Biochemist: The target is the probable protein adenylyltransferase Fic from Escherichia coli.

Target sequence: MSDKFGEGRDPYLYPGLDIMRNRLNIRQQQRLEQAAYEMTALRAATIELGPLVRGLPHLRTIHRQLYQDIFDWAGQLREVDIYQGDTPFCHFAYIEKEGNALMQDLEEEGYLVGLEKAKFVERLAHYYCEINVLHPFRVGSGLAQRIFFEQLAIHAGYQLSWQGIEKEAWNQANQSGAMGDLTALQMIFSKVVSEAGESE

Starting minibinder sequence: MKLSEEFKREFRERFRKEGVDDETIEILLEKLREIEEDFYEFSFNGITVKVIPRNNDSYRLTVKFPNGKFRIFYLRRE

Structural biologist: None of these binders has been made or assayed, so every structure and binding effect is a prediction.

Biochemist: What does Arg54→Tyr + Asn55→Ser + Arg71→Phe do to the binder?

Structural biologist: In strand 2, Arg54 forms a salt bridge with target Glu98 and Asn55 grazes target Asp105, while Arg71 in strand 4 brushes target Pro88. The modelled interaction probably gets weaker, so the starting design remains the template. The binder shifts, and Tyr54 settles against target Pro88, Phe89, Cys90 and Val133. Losing the charge pair may remove an anchor for the original orientation.

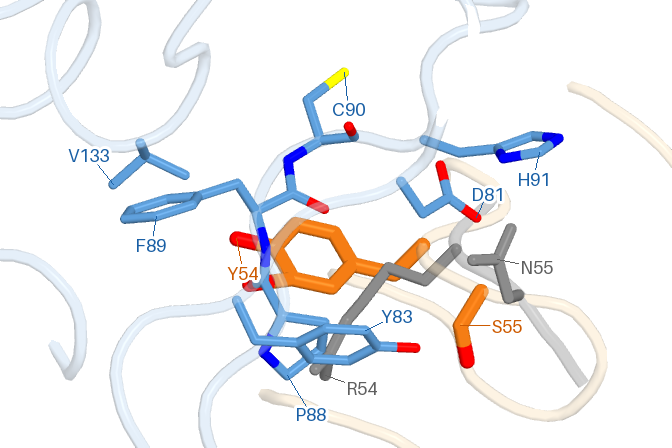
Arg54→Tyr + Asn55→Ser near target Tyr83, Pro88 and Phe89, with the old binder overlaid on the new pose, old side chains gray, new ones orange and target residues blue. Only one of the repeated predictions is pictured each time, with dashes for its possible hydrogen bonds; the description keeps to bonds found in a majority of the models.

Biochemist: And Gly19→Trp + Arg71→Trp?

Structural biologist: Gly19 sits in a loop without a lasting target contact, and Arg71 just reaches target Pro88. This pair is predicted to destabilize the complex. Trp71 lies against target Tyr83 and Pro88, while Trp19 finds no partner. The added contacts don't explain the decline, though a loop may suffer when a flexible glycine becomes bulky.

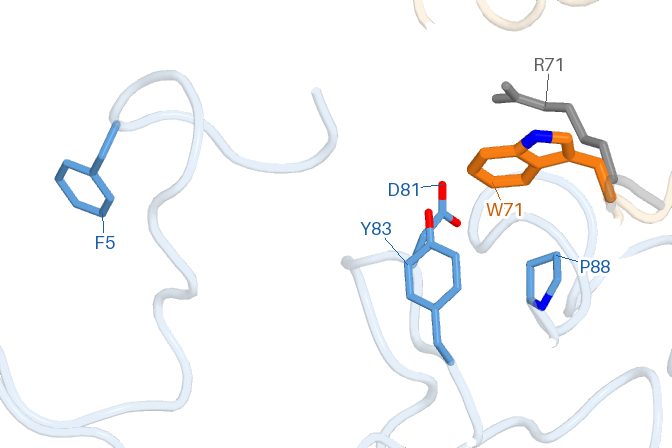
Arg71→Trp beside target Tyr83 and Pro88.

Biochemist: What about Lys17→Glu + Arg71→Tyr?

Structural biologist: Lys17, in helix 1, has no regular partner on the target, and Arg71 has only that glancing contact. The modelled interaction gets slightly weaker. Tyr71 skims target Tyr83 and binder Arg14 gains a salt bridge to target Asp81, so the contacts offer no clear cause.

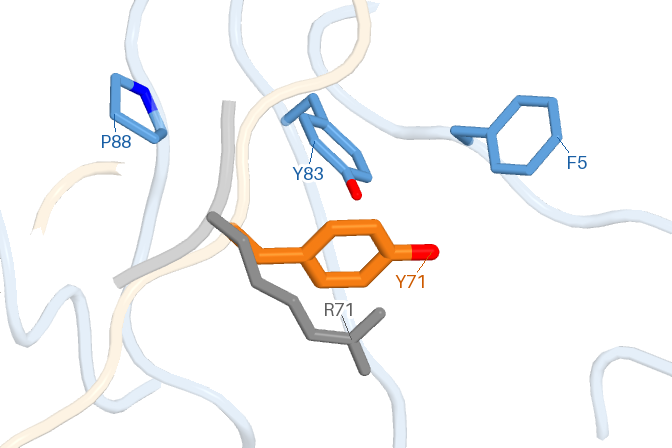
Arg71→Tyr with target Phe5, Tyr83 and Pro88.

Biochemist: How does Arg60→Glu + Tyr74→Asn fare?

Structural biologist: Arg60, in strand 3, pairs with target Glu130, rests on Val133 and Ala178, and hydrogen-bonds to the target backbone at Gly177 and Ala178. Tyr74, in strand 4, lies against target Cys90 and Glu98. The variant is predicted to destabilize the complex severely, and the binder can no longer be placed reliably. A carboxylate at position 60 would plausibly repel Glu130 and could not donate those hydrogen bonds, though losing the tyrosine ring may also matter.

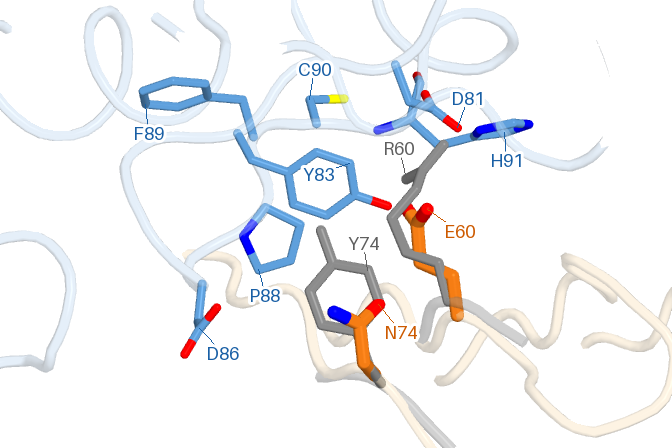
Arg60→Glu + Tyr74→Asn, with the old binder overlaid on the new pose, near target Tyr83, Pro88 and Cys90.

Biochemist: What happens with Thr62→Tyr + Arg71→Trp + Tyr74→Asn?

Structural biologist: Thr62, in strand 3, hydrogen-bonds to the backbone of target Ala178 and touches Met179. Arg71 grazes target Pro88, and Tyr74 covers target Cys90 and Glu98. The modelled interaction gets weaker. Tyr62 keeps the threonine's contacts and adds target Thr87 and Pro88, Trp71 meets target Asp3, and Asn74 hydrogen-bonds to Glu98. However, the binder moves, bringing its Glu10 near target Glu98 and its Arg14 near target Lys97. Those like charges may outweigh the gains.

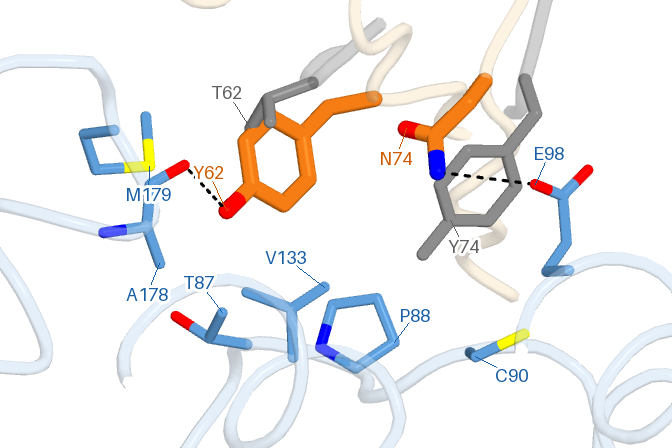
Thr62→Tyr + Tyr74→Asn among target Pro88, Glu98, Ala178 and Met179.

Biochemist: And Asn56→Ile + Thr62→Tyr + Arg76→Asn?

Structural biologist: Loop residue Asn56 has no consistent contact, Thr62 meets target Ala178 and Met179, and Arg76 in strand 4 pairs with target Glu98. Here the modelled interaction gets much weaker. No trustworthy arrangement emerges, so there are no new contacts to interpret. Tyr62 is a suspect because it also appears in the previous variant, but it is never changed alone.

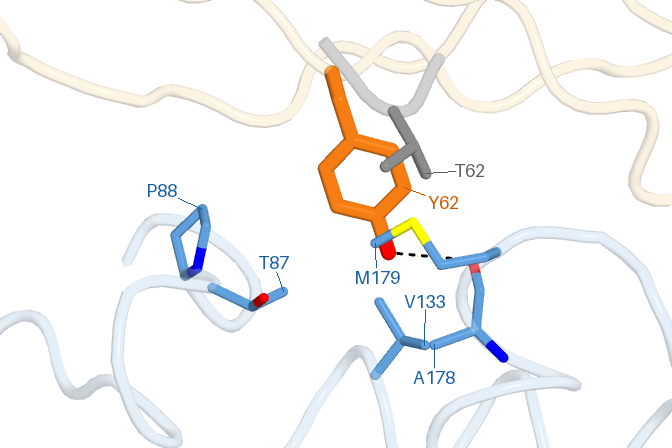
Thr62→Tyr near target Pro88, Ala178 and Met179.

Biochemist: What comes of Glu10→Gln + Thr62→Ile + Arg71→Phe?

Structural biologist: Glu10, in helix 1, leans on target Tyr94 and hydrogen-bonds to it. Thr62 contacts target Ala178 and Met179, and Arg71 brushes target Pro88. This variant is predicted to stabilize the complex greatly and becomes the template. Gln10 and Ile62 give up the hydrogen bonds but stay against Tyr94 and Met179, respectively. Phe71 nestles against target His91 and Tyr94, and binder Arg54 now reaches target His126 and Glu130. Aromatic packing and one less negative charge near target Glu98 could both help. Phe71 also appears in the first variant, so any benefit seems to depend on its surroundings.

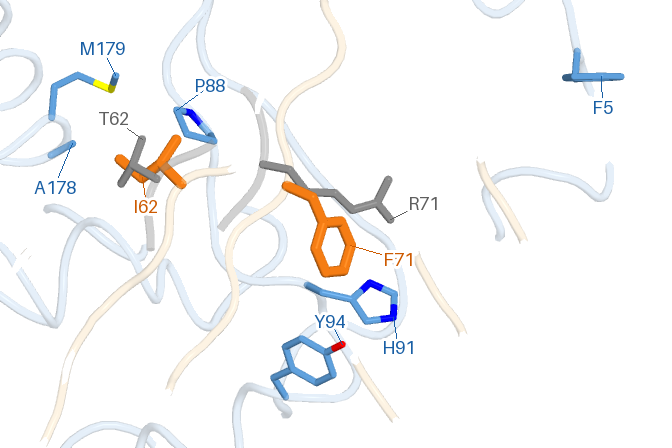
Thr62→Ile + Arg71→Phe with target His91, Tyr94 and Met179.

Biochemist: On that template, what does Arg54→Thr + Asn55→Thr do?

Structural biologist: Arg54 now bridges target Glu98 and Glu130, and Asn55 rests on target Asp105. The substitutions are predicted to destabilize the complex. Thr54 still touches Glu130, and its backbone hydrogen-bonds to target His126, while Thr55 meets target Ala101, Leu102 and Asp105. That packing apparently cannot replace a long cation between two acids.

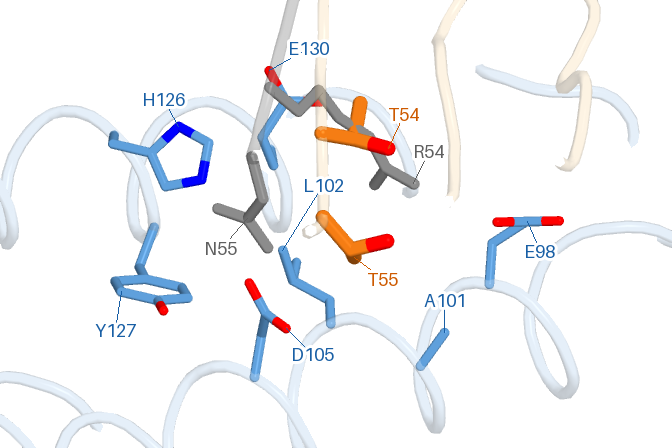
Arg54→Thr + Asn55→Thr near target Glu98, Asp105, His126 and Glu130.

Biochemist: How about Arg9→Glu + Phe70→Lys?

Structural biologist: Arg9, in helix 1, makes no persistent contact, and Phe70, in strand 4, sits on target Pro88. The modelled interaction gets stronger, and both substitutions enter the template. Lys70 keeps the proline contact, and its backbone hydrogen-bonds to target Tyr83, while Glu9 stays unengaged. Lysine may suit this target loop by offering a hydrocarbon stem to Pro88 and a positive tip near Asp86, although Glu9 could contribute indirectly.

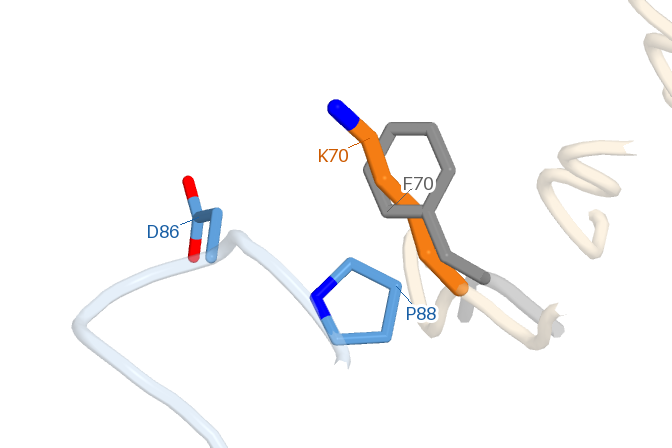
Phe70→Lys beside target Asp86 and Pro88.

Biochemist: And Ile62→Phe + Lys70→Met?

Structural biologist: Ile62 touches target Met179, and Lys70 engages target Tyr83 and Pro88. The modelled interaction is about the same, so the template stays. Phe62 adds target Thr87 and Pro88, while Met70 lies against Asp86 and Pro88 without the bond to Tyr83. The gains and losses may cancel.

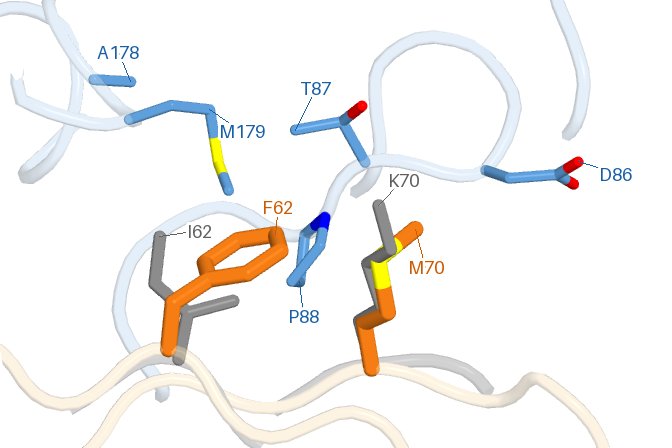
Ile62→Phe + Lys70→Met with target Asp86, Pro88 and Met179.

Biochemist: What about Lys50→Arg + Pro53→Arg + Leu75→Ala?

Structural biologist: Lys50, in strand 2, hydrogen-bonds to the backbone of target Met179, while strand residues Pro53 and Leu75 have no settled contacts. Predicted stability hardly changes. Arg50 keeps the bond and leans on Met179, suggesting that either cation can serve as the donor. Binder Arg54 loses its bridge to target Glu130 without an evident net cost.

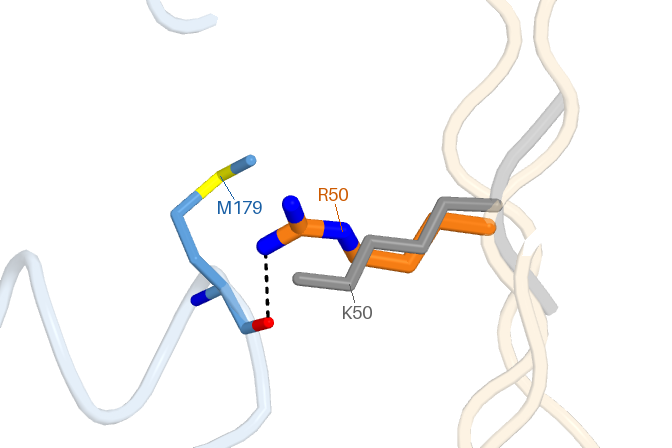
Lys50→Arg next to target Met179.

Biochemist: What is the effect of Lys8→Val + Val20→Ile + Pro53→Lys?

Structural biologist: These lie in helix 1, a loop and strand 2, and none holds on to the target. The modelled interaction is essentially unchanged. The replacements also stay unengaged, which probably explains it. Elsewhere, binder Arg76 gains a bridge to target Asp105, and binder Lys70 leaves target Pro88.

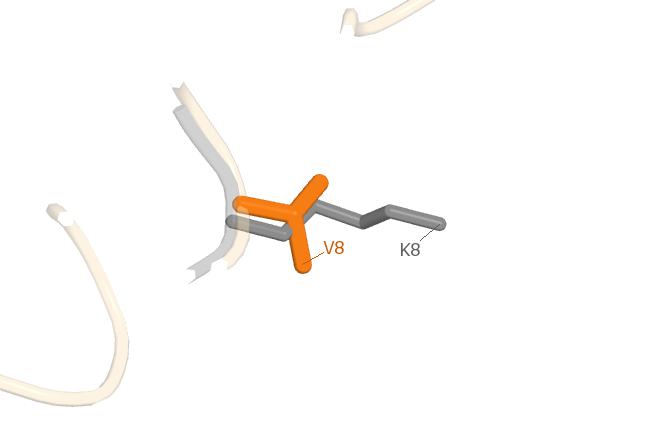
Lys8→Val, with no target residue near enough to show.

Biochemist: And Arg54→Lys + Arg60→Met?

Structural biologist: Arg54 spans target Glu98 and Glu130. Arg60 also pairs with Glu130 and bonds to the target backbone at Gly177 and Ala178. The variant is predicted to destabilize the complex sharply. Lys54 keeps Glu130 and bonds to the Ala178 backbone but loses Glu98, while Met60 merely grazes target Val133 and Ala178. Arginine's broad guanidinium group can serve several acceptors at once, which a lysine and a methionine seem unable to reproduce here.

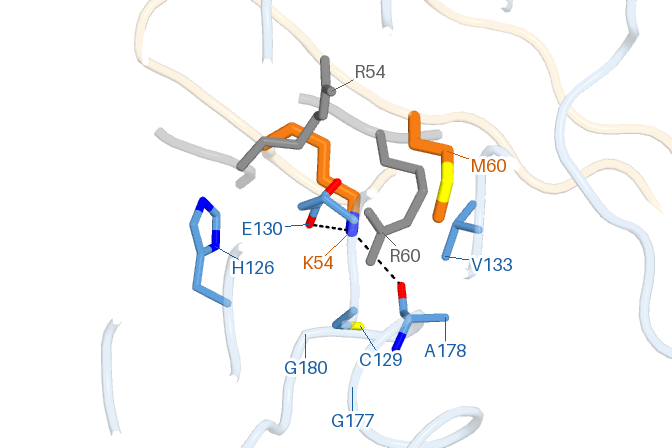
Arg54→Lys + Arg60→Met among target Glu130, Val133, Gly177 and Ala178.

Biochemist: How does Asn55→Ser + Ile62→Val compare?

Structural biologist: In this template, Asn55 hydrogen-bonds to target Asp105 and Ile62 rests on target Met179. The modelled interaction holds level. Both smaller residues preserve those contacts, so the extra bulk appears dispensable.

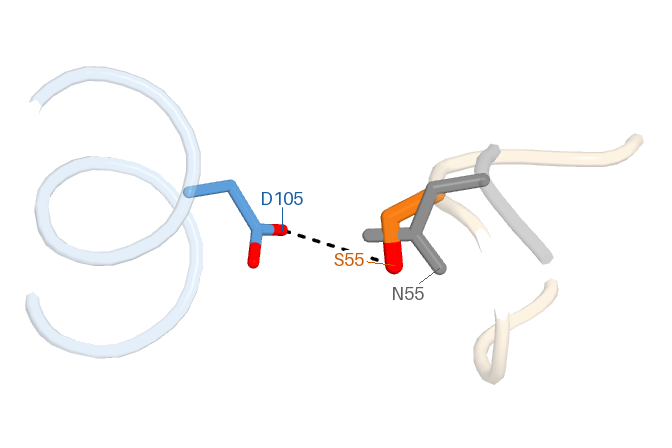
Asn55→Ser beside target Asp105.

Biochemist: What does Ile62→Met + Arg76→Phe do?

Structural biologist: Ile62 contacts target Met179, and Arg76 pairs with target Glu98. No appreciable change in stability is predicted. Met62 turns to target Pro88, and Phe76 has no regular partner. The Arg76 bridge seems expendable, perhaps because binder Arg54 also pairs with Glu98.

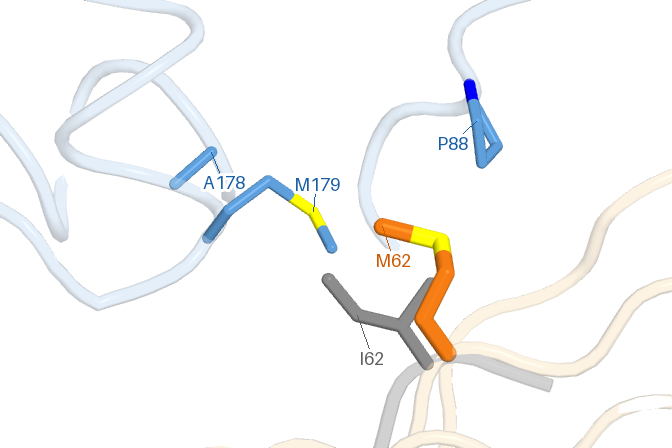
Ile62→Met with target Pro88, Ala178 and Met179.

Biochemist: And Ser4→Thr + Arg54→Gln?

Structural biologist: Ser4 is a loop residue without lasting contacts, and Arg54 bridges target Glu98 and Glu130. The modelled interaction gets weaker. Gln54 hydrogen-bonds to Glu130 and, through its backbone, to target His126, but the salt bridges vanish, as does one between binder Glu6 and target Lys97. Since Thr4 stays unengaged, the missing charge at position 54 is the likelier cause.

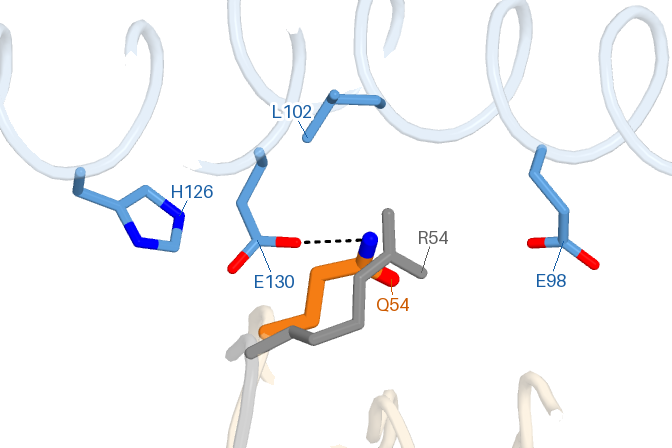
Arg54→Gln near target Glu98, His126 and Glu130.

Biochemist: What happens with Ile27→Val + Asn55→Ser + Asn67→Ser?

Structural biologist: Asn55 bonds to target Asp105, while Ile27 in helix 2 and Asn67 in a loop lack stable contacts. The complex is predicted to be about as stable as before. Ser55 only skims Asp105, and binder Arg14 and Lys17 pair with target Glu7. Those extra bridges bring no apparent net gain.

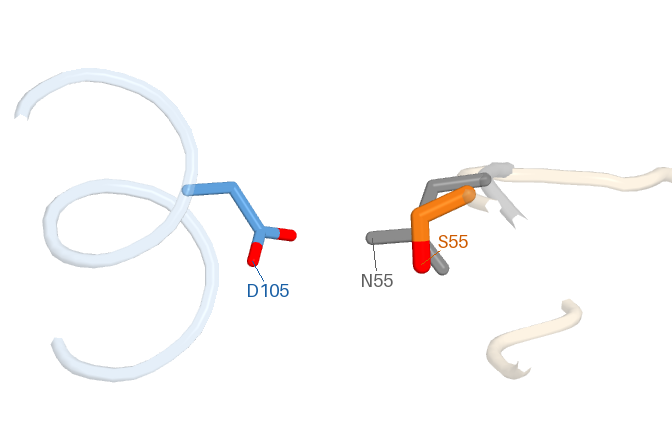
Asn55→Ser with target Asp105.

Biochemist: How about Phe39→Val + Asn55→Ser?

Structural biologist: Loop residue Phe39 has no consistent target contact, and Asn55 has its bond to target Asp105. The modelled interaction gets slightly stronger, making this the template. Val39 settles against target Gly180, and Ser55 lightly brushes target Asp105, Arg123 and His126. Glycine leaves the backbone exposed, which may suit a compact valine. The earlier Ser55 variants are neutral, which hints at Val39 without isolating it.

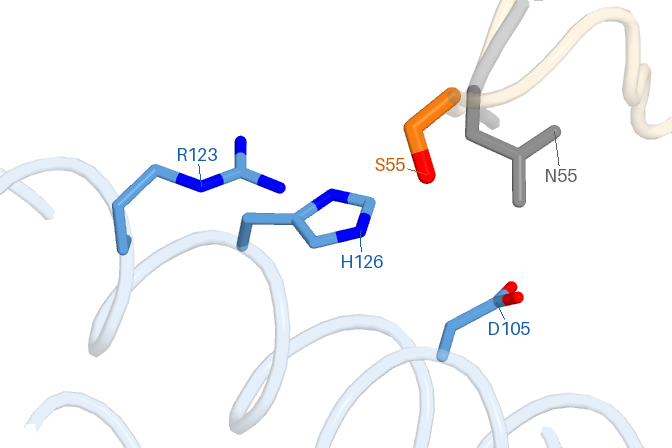
Asn55→Ser near target Asp105, Arg123 and His126.

Biochemist: And Ile35→Val + Thr48→Ile + Lys50→Arg?

Structural biologist: Ile35 in a loop and Thr48 in strand 2 have no regular partners, while Lys50 lies along target Met179 and bonds to its backbone. The modelled interaction barely moves, and the template is kept. Arg50 reproduces both contacts and the other two remain unengaged, again suggesting that lysine and arginine are interchangeable here.

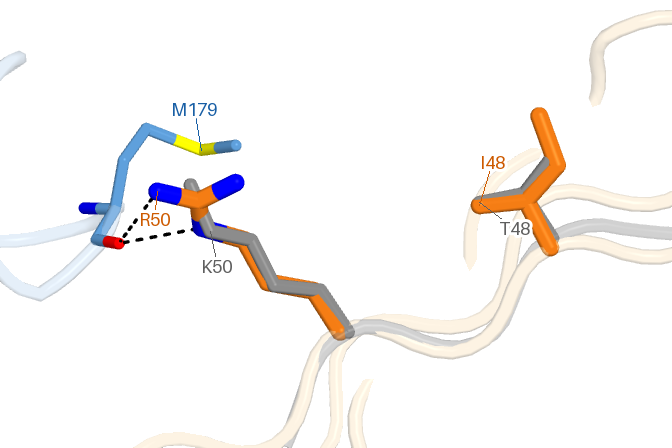
Thr48→Ile + Lys50→Arg with target Met179.

Biochemist: Which design comes out best overall?

Structural biologist: The one carrying Arg9→Glu + Glu10→Gln + Phe39→Val + Asn55→Ser + Thr62→Ile + Phe70→Lys + Arg71→Phe. Its modelled interaction is far stronger than the starting design's, and its interface is predicted with confidence.

Final sequence: MKLSEEFKEQFRERFRKEGVDDETIEILLEKLREIEEDVYEFSFNGITVKVIPRSNDSYRLIVKFPNGKKFIFYLRRE

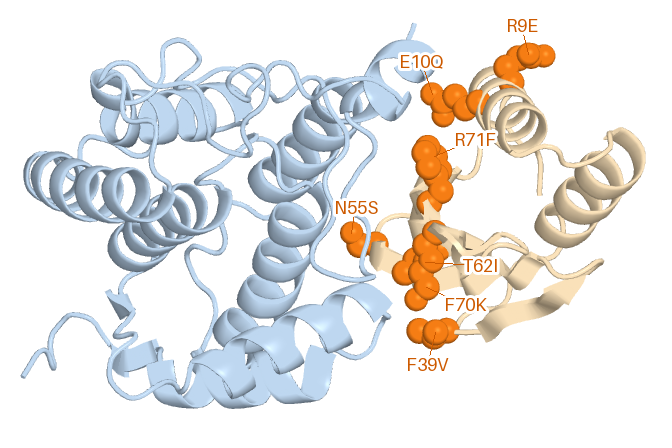
The whole final complex, with the target pale blue, the binder pale orange and side chains that differ from the start as orange spheres.

Biochemist: So what does this target want from a binder?

Structural biologist: The predictions favor arginines at binder positions 54 and 60, the first spanning target Glu98 and Glu130, the second linking Glu130 to the backbone of Gly177 and Ala178. Around them, they favor Phe71 against target His91 and Tyr94, Gln10 on Tyr94, Ile72 on target Pro88 and Phe89, and Tyr74 on target Cys90 and Glu98. Aliphatic side chains at binder positions 39, 52 and 62 cover target Met179 and Gly180, with lysine or arginine at 50 bonding to the backbone there. At the edges, binder Lys70 pairs with target Asp86 and binder Glu6 with target Lys97. Position 62 also tolerates valine, methionine or phenylalanine, and Arg76 appears replaceable.

The predictions argue against replacing Arg54 or Arg60, above all in the variants that alter position 60. Tyrosine at 62, asparagine at 74, and tryptophan or tyrosine at 71 also appear only in variants with weaker modelled interactions. Because every variant combines substitutions, these preferences are inferences, and extra contacts alone do not reliably signal a more stable predicted complex.